# Shaping a minibinder against PAP11

How does a binder cover an oily patch that is fringed with charge? This site on probable plastid-lipid-associated protein 11, chloroplastic (PAP11), from Arabidopsis thaliana, pairs a helix bearing phenylalanines and lysines with strands and loops rich in leucine and proline. A partner must fit the nonpolar side chains without stranding their polar neighbours.

Target sequence: CSIFANPAQRAKRKLLELISEEDRGLRTQKDPKKRDEIVNAIESMTVIGRSSITTDDSLSATWRLLWTTEKEQLFIIEKAGLFGTTAGDVLQVIDVNKRILNNVITFPPDGVFFVRSDIDIASPQRVNFRFNSAVLRGKNWELPLPPFGKGWFENVYMDGEIRVAKDIRGDYLIVDRAPYNWTESFV

Starting minibinder, 120 residues: SPEEKLEEALEKLLEELWRLNSALEKETDPLEKAKALLRIAKALARIAVYEDRAGNYQEALLLYFNAFRALFRALWELELALEQETDPSRREQLERLIKELEDKLREYMERAYQLEEKLS

Modelled complex:
């Protein structure tokens, strides 16, 4: 048998196993050795994904957070109790043709932290983004919040199930395709 | 008159907010910034109580939202400061203030939810 059979699947499985008990990254913040281990697995995915185009129409999806090092997202997730709830799904809703990326942190049953962004494709793997607005929304109210900046991210690996990204600040993001579509119809 | 006493109290709170905002602009210590933001949030919440009593529920709600925003900003800055702080005494001060901010954030969000019910 070939020693190279399914190397991408082996690397992907290892990465998903490493992040599975990390509470989307909250536990990793307290464990530098675990962080290094996950980052090494991400570099394996980067090698596998090299030369692929990760910014085509297949990037348009509702993406669900599996793991991140982004302190801003983790802070909001961790502080969900201040809103009387726990954080539900954390999403990136991307539409390449409309040039939008919306970051969504859900707080069941009715709450959402919602960030609107413009994007443009900079290269086969790089997306530039700029945050336009951020709101914390409840059932009958909406609170504008300052958005958290601008920059770029690179999708270093993407397949029909997951996406692995690095950004300008050296943060990492691992997401999967949600089995549903989230829409901005919450007007 | 009760109306005159209310107006006087609101004027004092607005003056306090001006002073706190001016002091905050010059402050570089994250711990002292967060203390100033907490005082600002408390002043806003006091004004919100007066607006609620006057039946101005949308105004009271906006004031609690602004109090929440001030404290959420302060909490973020304190968490970053704690991450970098190595002195045990400073760490303890940061942790105490973080706990106080979290308690107030919960209180102000609860008050906002109560006002939301009055508006619906």
């Amino acid at each position: 048998c070939s020693i190279f059979a399914n190397p991408a699947q082996r690397a992907k499985r290892k990465l998903l196993e490493l992040i599975s008990e990390e509470d989307r990254g909250l536990r990793t913040q307290k464990d530098p050795k675990k962080r290094d281990e996950i980052v090494n697995a991400i570099e394996s995915m980067t090698v596998i994904g090299r030369s692929s185009i990760t910014t085509d129409d297949s990037l348009s999806a509702t993406w669900r957070l599996l793991w991140t090092t982004e302190k801003e997202q983790l802070f909001i997730i961790e502080k969900a109790g201040l809103f009387g709830t726990t954080a539900g799904d954390v999403l990136q809703v991307i539409d390449v043709n409309k040039r939008i990326l919306n970051n969504v942190i859900t707080f069941p049953p009715d709450g959402v932290f919602f960030v609107r962004s413009d994007i443009d494709i900079a290269s086969p793997q790089r997306v530039n983004f700029r945050f336009n607005s951020a709101v914390l929304r409840g059932k009958n109210w909406e609170l504008p919040l300052p958005p958290f900046g601008k920059g770029w991210f690179e999708n270093v690996y993407m397949d029909g199930e997951i996406r692995v990204a690095k950004d300008i600040r050296g943060d990492y993001l691992i997401v999967d395709r949600a089995p549903y579509n989230w829409t901005e119809s919450f007007v | 008159s009760p109306e005159e006493k209310l107006e006087e109290a609101l004027e004092k709170l607005l003056e306090e907010l001006w002073r706190l905002n001016s002091a905050l602009e010059k402050e570089t210590d994250p711990l002292e910034k967060a203390k100033a933001l907490l005082r600002i949030a408390k002043a806003l919440a006091r004004i919100a109580v007066y607006e609620d009593r006057a039946g101005n529920y949308q105004e009271a709600l906006l004031l609690y939202f602004n109090a929440f925003r001030a404290l959420f900003r302060a909490l973020w800055e304190l968490e970053l400061a704690l991450e970098q702080e190595t002195d045990p005494s400073r760490r303890e001060q940061l942790e105490r203030l973080i706990k106080e901010l979290e308690d107030k954030l919960r209180e102000y969000m609860e008050r906002a939810y109560q006002l939301e019910e009055k508006l619906s």

All structures and outcomes here are computed predictions that no measurement has verified. Each variant is made from the current lead, initially the starting design.

## 1. Positions 76 and 105

Against the current lead, the variant with tyrosine in place of both Trp76 and Leu105 loses on predicted affinity. In the lead, Trp76 on helix 3 lies against the target's Lys71, Glu72 and Phe75, while Leu105 on helix 4 meets target Leu82. The variant has no reliable docking arrangement, and neither tyrosine can be blamed alone.

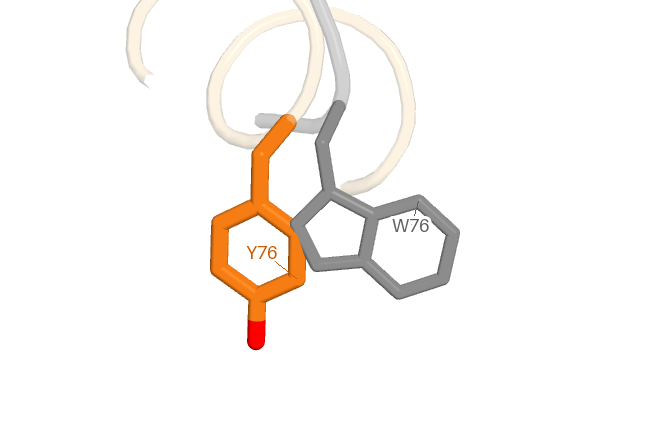
Tyrosine (orange) in place of Trp76 (gray), with the old binder overlaid on the new pose and no target residue (otherwise blue) near enough to draw. Here and below, any dashes link polar atoms that lie close in one sampled model; only those that persist from model to model count as bonds in the text.

## 2. Positions 102, 105 and 116

Carrying alanine in place of Glu102, arginine in place of Leu105 and glutamine in place of Glu116, the modelled complex appears less stable than the current lead. Binder Glu102 normally forms a salt bridge with target Lys79, and binder Glu116 hydrogen-bonds to the target's Trp141 and Asn140 backbone. Removing both acids while putting a charge beside target Leu82 may be costly, though the new contacts are uncertain.

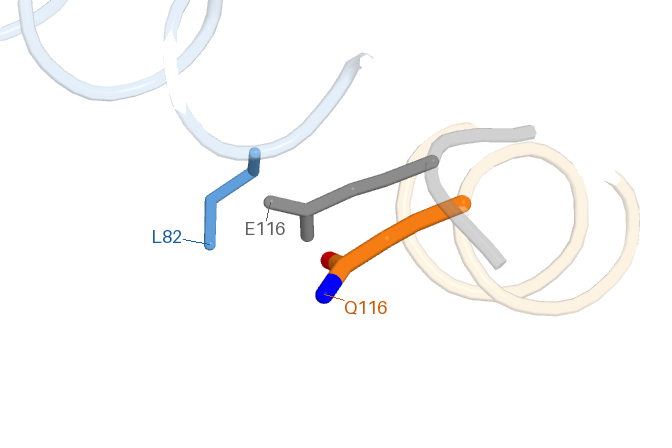
Glutamine in place of Glu116, with target Leu82 and the old binder overlaid on the new pose.

## 3. Positions 102 and 116

Between the current lead and the variant with tyrosine in place of Glu102 and isoleucine in place of Glu116, the better predicted binder is the lead. No dependable pose emerges. Added hydrophobic surface apparently does not make up for the polar bonds these glutamates form.

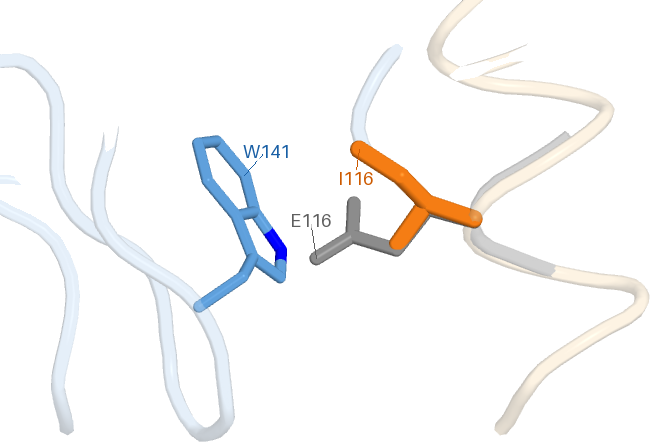
Isoleucine in place of Glu116, with target Trp141 and the old binder overlaid on the new pose.

## 4. Positions 21, 66 and 105

Against the current lead, the variant with alanine in place of Asn21, glutamine in place of Asn66 and isoleucine in place of Leu105 wins slightly on predicted affinity. Positions 21 and 66 make no lasting target contact before or after, and isoleucine keeps the nonpolar contact with target Leu82. Elsewhere, binder Phe68 reaches target Leu136 and binder Phe72 reaches target Lys79, while binder Tyr113 leaves target Trp141. The small gain cannot be assigned to one edit, and all three carry forward.

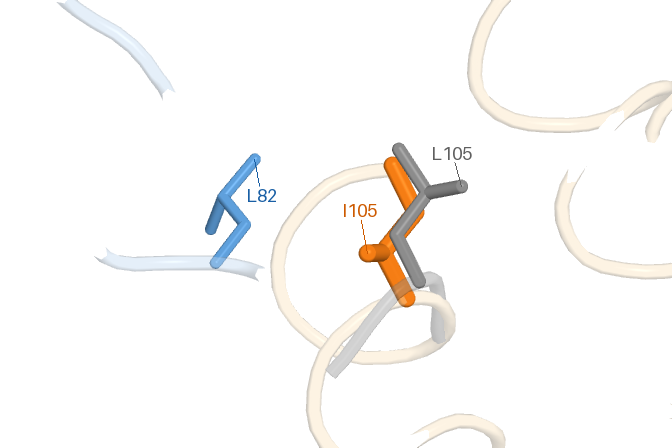
Isoleucine in place of Leu105, with target Leu82.

## 5. Position 105

Carrying asparagine in place of Ile105, the modelled complex appears far less stable than the current lead. Isoleucine offers target Leu82 a hydrocarbon surface, whereas asparagine's amide prefers water or hydrogen-bond partners. That mismatch may explain why the variant finds no convincing fit.

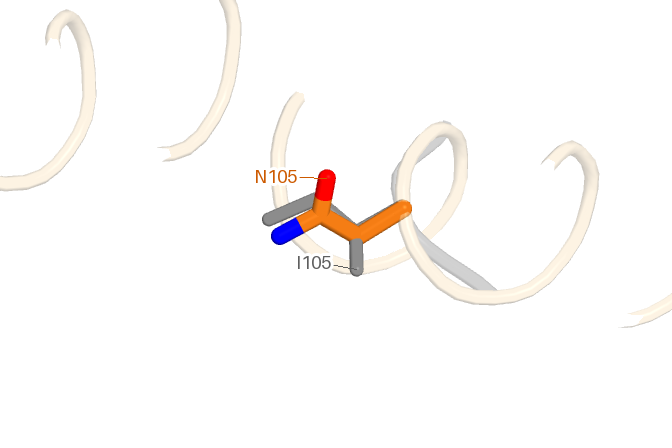
Asparagine in place of Ile105, with the old binder overlaid on the new pose and no target residue within drawing range.

## 6. Position 72

Of the current lead and the variant with leucine in place of Phe72, the lead is expected to bind far better. The binder's ring sits among the target's Phe75, Ile76, Lys79 and Phe83. Leucine is smaller and lacks a flat aromatic face, so it probably fills this space poorly, although its placement is unresolved.

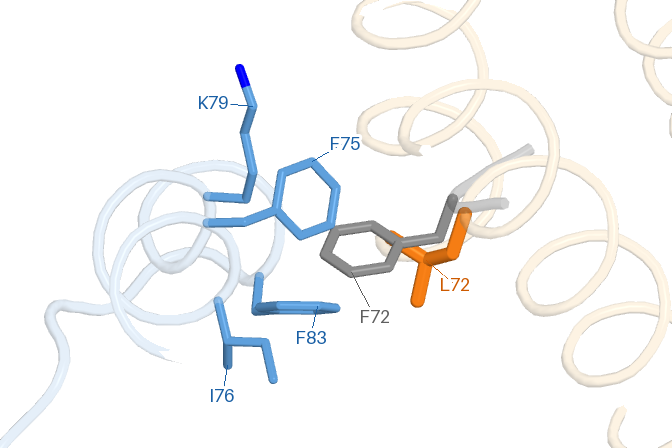
Leucine in place of Phe72, with target Phe75, Ile76, Lys79 and Phe83.

## 7. Position 116

Against the current lead, the variant with phenylalanine in place of Glu116 loses heavily on predicted affinity. A phenyl ring cannot reproduce glutamate's hydrogen bonds to the target's Asn140 backbone and Trp141, and no trustworthy pose results. This single edit suggests that the target loop needs a polar partner here.

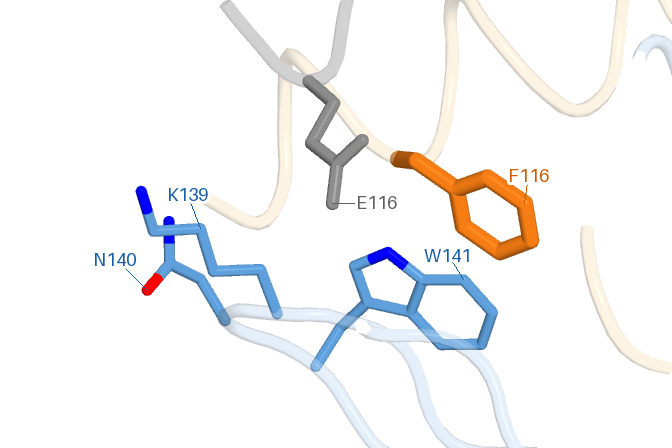
Phenylalanine in place of Glu116, with target Lys139, Asn140 and Trp141.

## 8. Positions 65, 68 and 116

Carrying tryptophan in place of Phe65, valine in place of Phe68 and aspartate in place of Glu116, the computed complex appears less stable than the current lead. In the lead, Phe65 touches target Trp141, and Phe68 touches target Phe83 and Leu136. Aspartate keeps the charge but may be too short to reach the loop. With three size changes and an uncertain pose, the cause stays open.

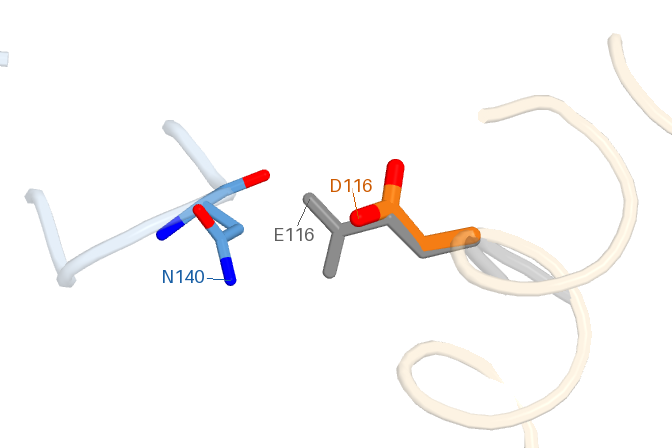
Aspartate in place of Glu116, with target Asn140 and the old binder overlaid on the new pose.

## 9. Positions 22, 68 and 76

Between the current lead and the variant with glutamate in place of Ser22, isoleucine in place of Phe68 and phenylalanine in place of Trp76, the better predicted binder by far is the variant. Binder position 22 has no persistent target contact in either form. Binder Ile68 keeps target Phe83 but releases Leu136, and binder Phe76 meets the same target residues as tryptophan did: Lys71, Glu72 and Phe75.

The binder's Leu75, Tyr113 and Glu116 also stop packing against the target's Lys79, Phe83 and Asn140, respectively. The contacts alone do not explain the gain, though smaller side chains may seat more easily. All three edits carry forward.

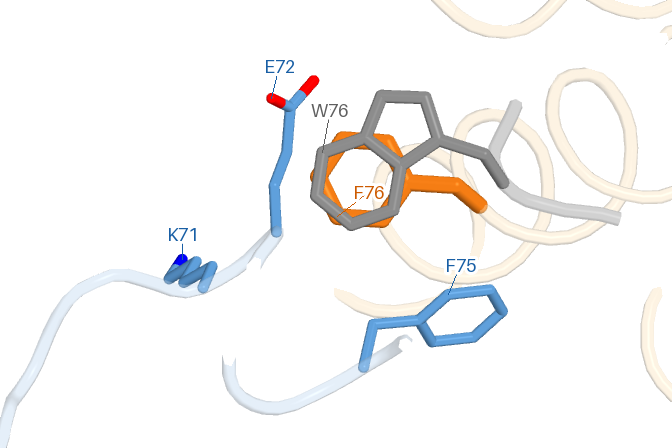
Phenylalanine in place of Trp76, with target Lys71, Glu72 and Phe75.

## 10. Position 68

Against the current lead, the variant with phenylalanine back in place of Ile68 loses by a wide margin on predicted affinity. Both side chains touch target Phe83. The binder's Leu61, Leu62 and Arg69 gain contacts with the target's Trp141, Leu143 and Pro146, respectively, while binder Arg106 loses target Leu82. This reversal isolates isoleucine's value in the lead. Perhaps the bulkier ring shifts the interface into a poorer fit despite the added contacts.

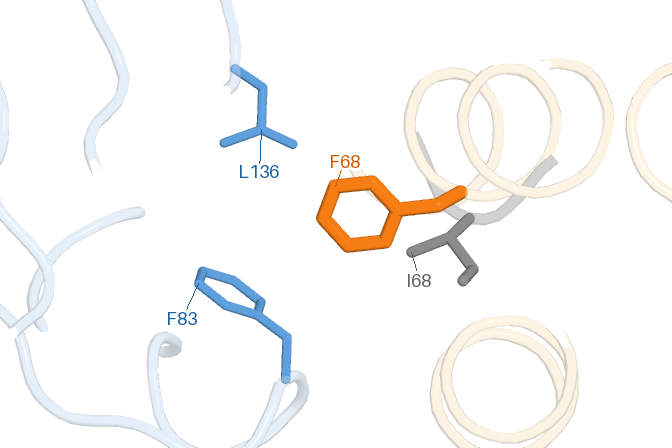
Phenylalanine in place of Ile68, with target Phe83 and Leu136.

## 11. Position 72

Carrying arginine in place of Phe72, the modelled complex appears about as stable as the current lead. However, the binder docks differently, and arginine makes no consistent target contact, whereas phenylalanine nestles against the target helix. The tie probably reflects another binding mode and does not show that this hydrophobic patch accepts a charge. The lead keeps Phe72.

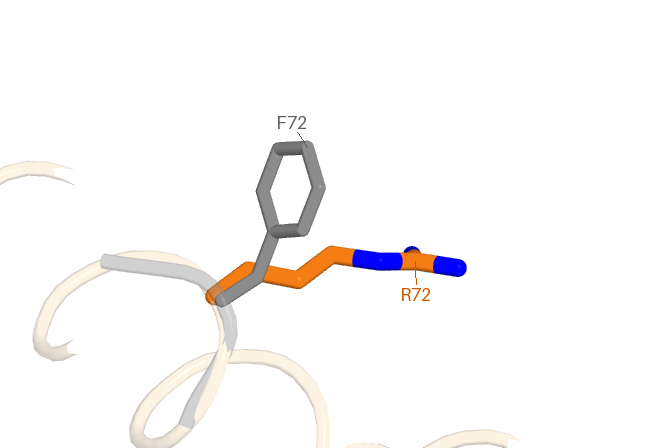
Arginine in place of Phe72, with the old binder overlaid on the new pose and no target residue close enough to show.

## 12. Positions 22 and 102

Of the current lead and the variant with serine in place of Glu22 and arginine in place of Glu102, the lead is predicted to bind far better. Binder Glu102 pairs with target Lys79 and rests against target Leu82, so reversing its charge could turn attraction into repulsion. The variant cannot be placed reliably, and the edit at position 22 may also contribute.

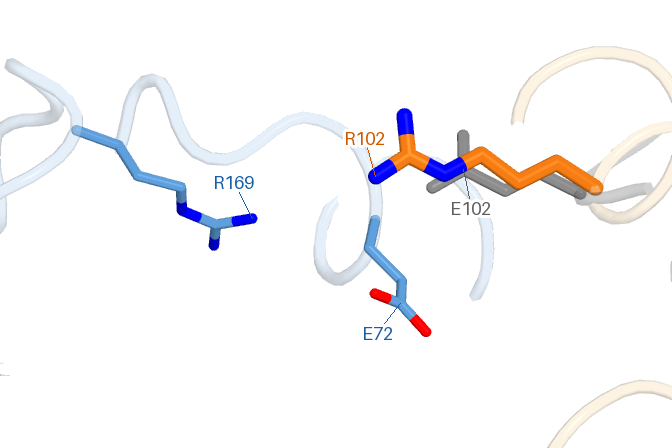
Arginine in place of Glu102, with target Glu72 and Arg169 and the old binder overlaid on the new pose.

## 13. Position 69

Against the current lead, the variant with methionine in place of Arg69 wins by a wide margin on predicted affinity. Arginine touches target Leu145, while methionine reaches both that residue and target Leu136. A flexible, uncharged chain likely suits these leucines because it avoids burying a charge.

On helix 1, binder Trp18 now meets target Pro144 and Leu145, and binder Ala21 meets target Pro146. The salt bridge from binder Glu79 to target Lys79 is lost. Met69 carries forward.

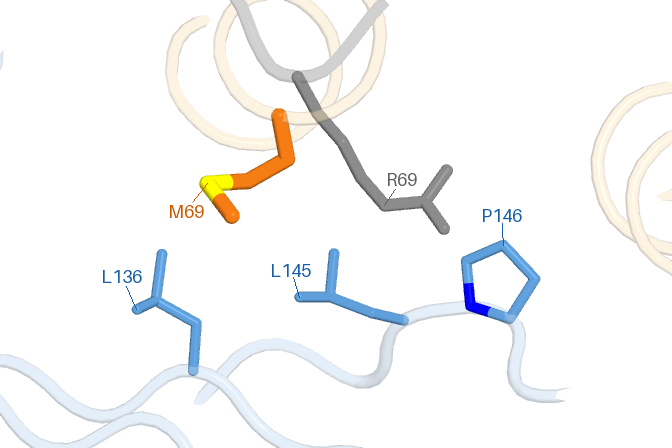
Methionine in place of Arg69, with target Leu136, Leu145 and Pro146.

## 14. Positions 72, 76 and 109

Carrying valine in place of Phe72, aspartate in place of Phe76 and valine in place of Met109, the computed complex appears far less stable than the current lead. The lead's two rings cover the target helix, and its Met109 touches target Phe83. Shrinking all three removes nonpolar surface, and aspartate might repel target Glu72. No clear pose emerges, and the effects cannot be separated.

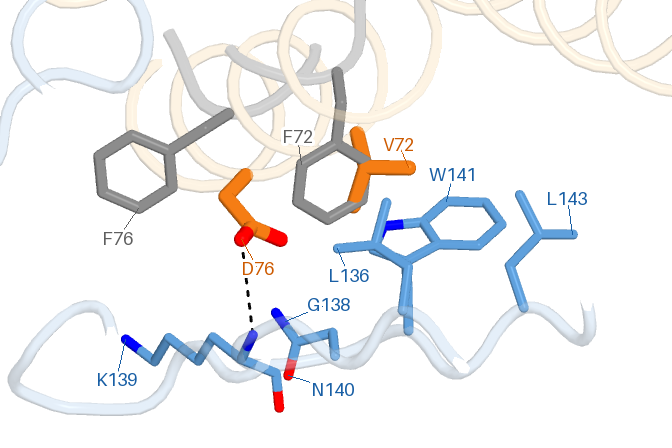
Valine in place of Phe72 and aspartate in place of Phe76, with target residues including Leu136, Trp141 and Leu143 and the old binder overlaid on the new pose.

## What PAP11 wants from a binder

The best design is variant 13, predicted to bind far better than the start. It carries Ala21, Glu22, Gln66, Ile68, Met69, Phe76 and Ile105.

Final sequence: SPEEKLEEALEKLLEELWRLAEALEKETDPLEKAKALLRIAKALARIAVYEDRAGNYQEALLLYFQAIMALFRALFELELALEQETDPSRREQLERLIKELEDKIREYMERAYQLEEKLS

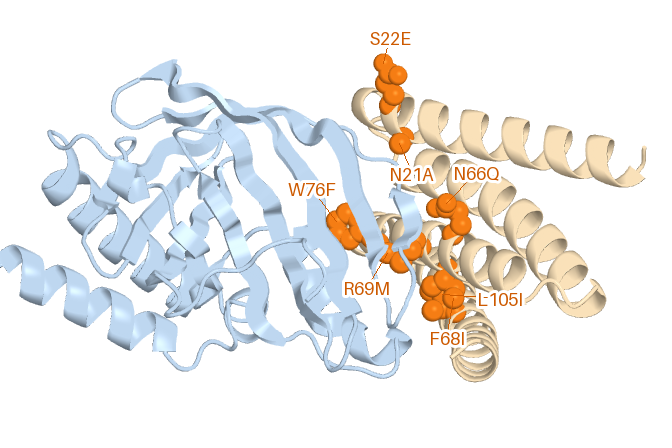
The final complex, with the target pale blue, the binder pale orange and side chains that differ from the start as orange spheres.

The predictions favor a hydrophobic centre on binder helix 3: phenylalanines at 72 and 76 against the target helix, isoleucine at 68 beside target Phe83, and methionine at 69 against target Leu136 and Leu145. Nonpolar support comes from binder Ile105 and Met109 on target Leu82 and Phe83, binder Phe65 on target Trp141, and binder Trp18 and Ala21 on target Pro146.

Around that centre, they favor glutamate at binder position 102 to pair with target Lys79, and at 116 to hydrogen-bond with target Trp141 and the nearby loop backbone. In this binding mode, they argue against phenylalanine at 68 or 116, arginine at 69, a smaller aliphatic chain at 72 and a polar one at 105. Removing the acid at 102 or adding one at 76 also looks unfavorable, though that evidence comes only from combined edits.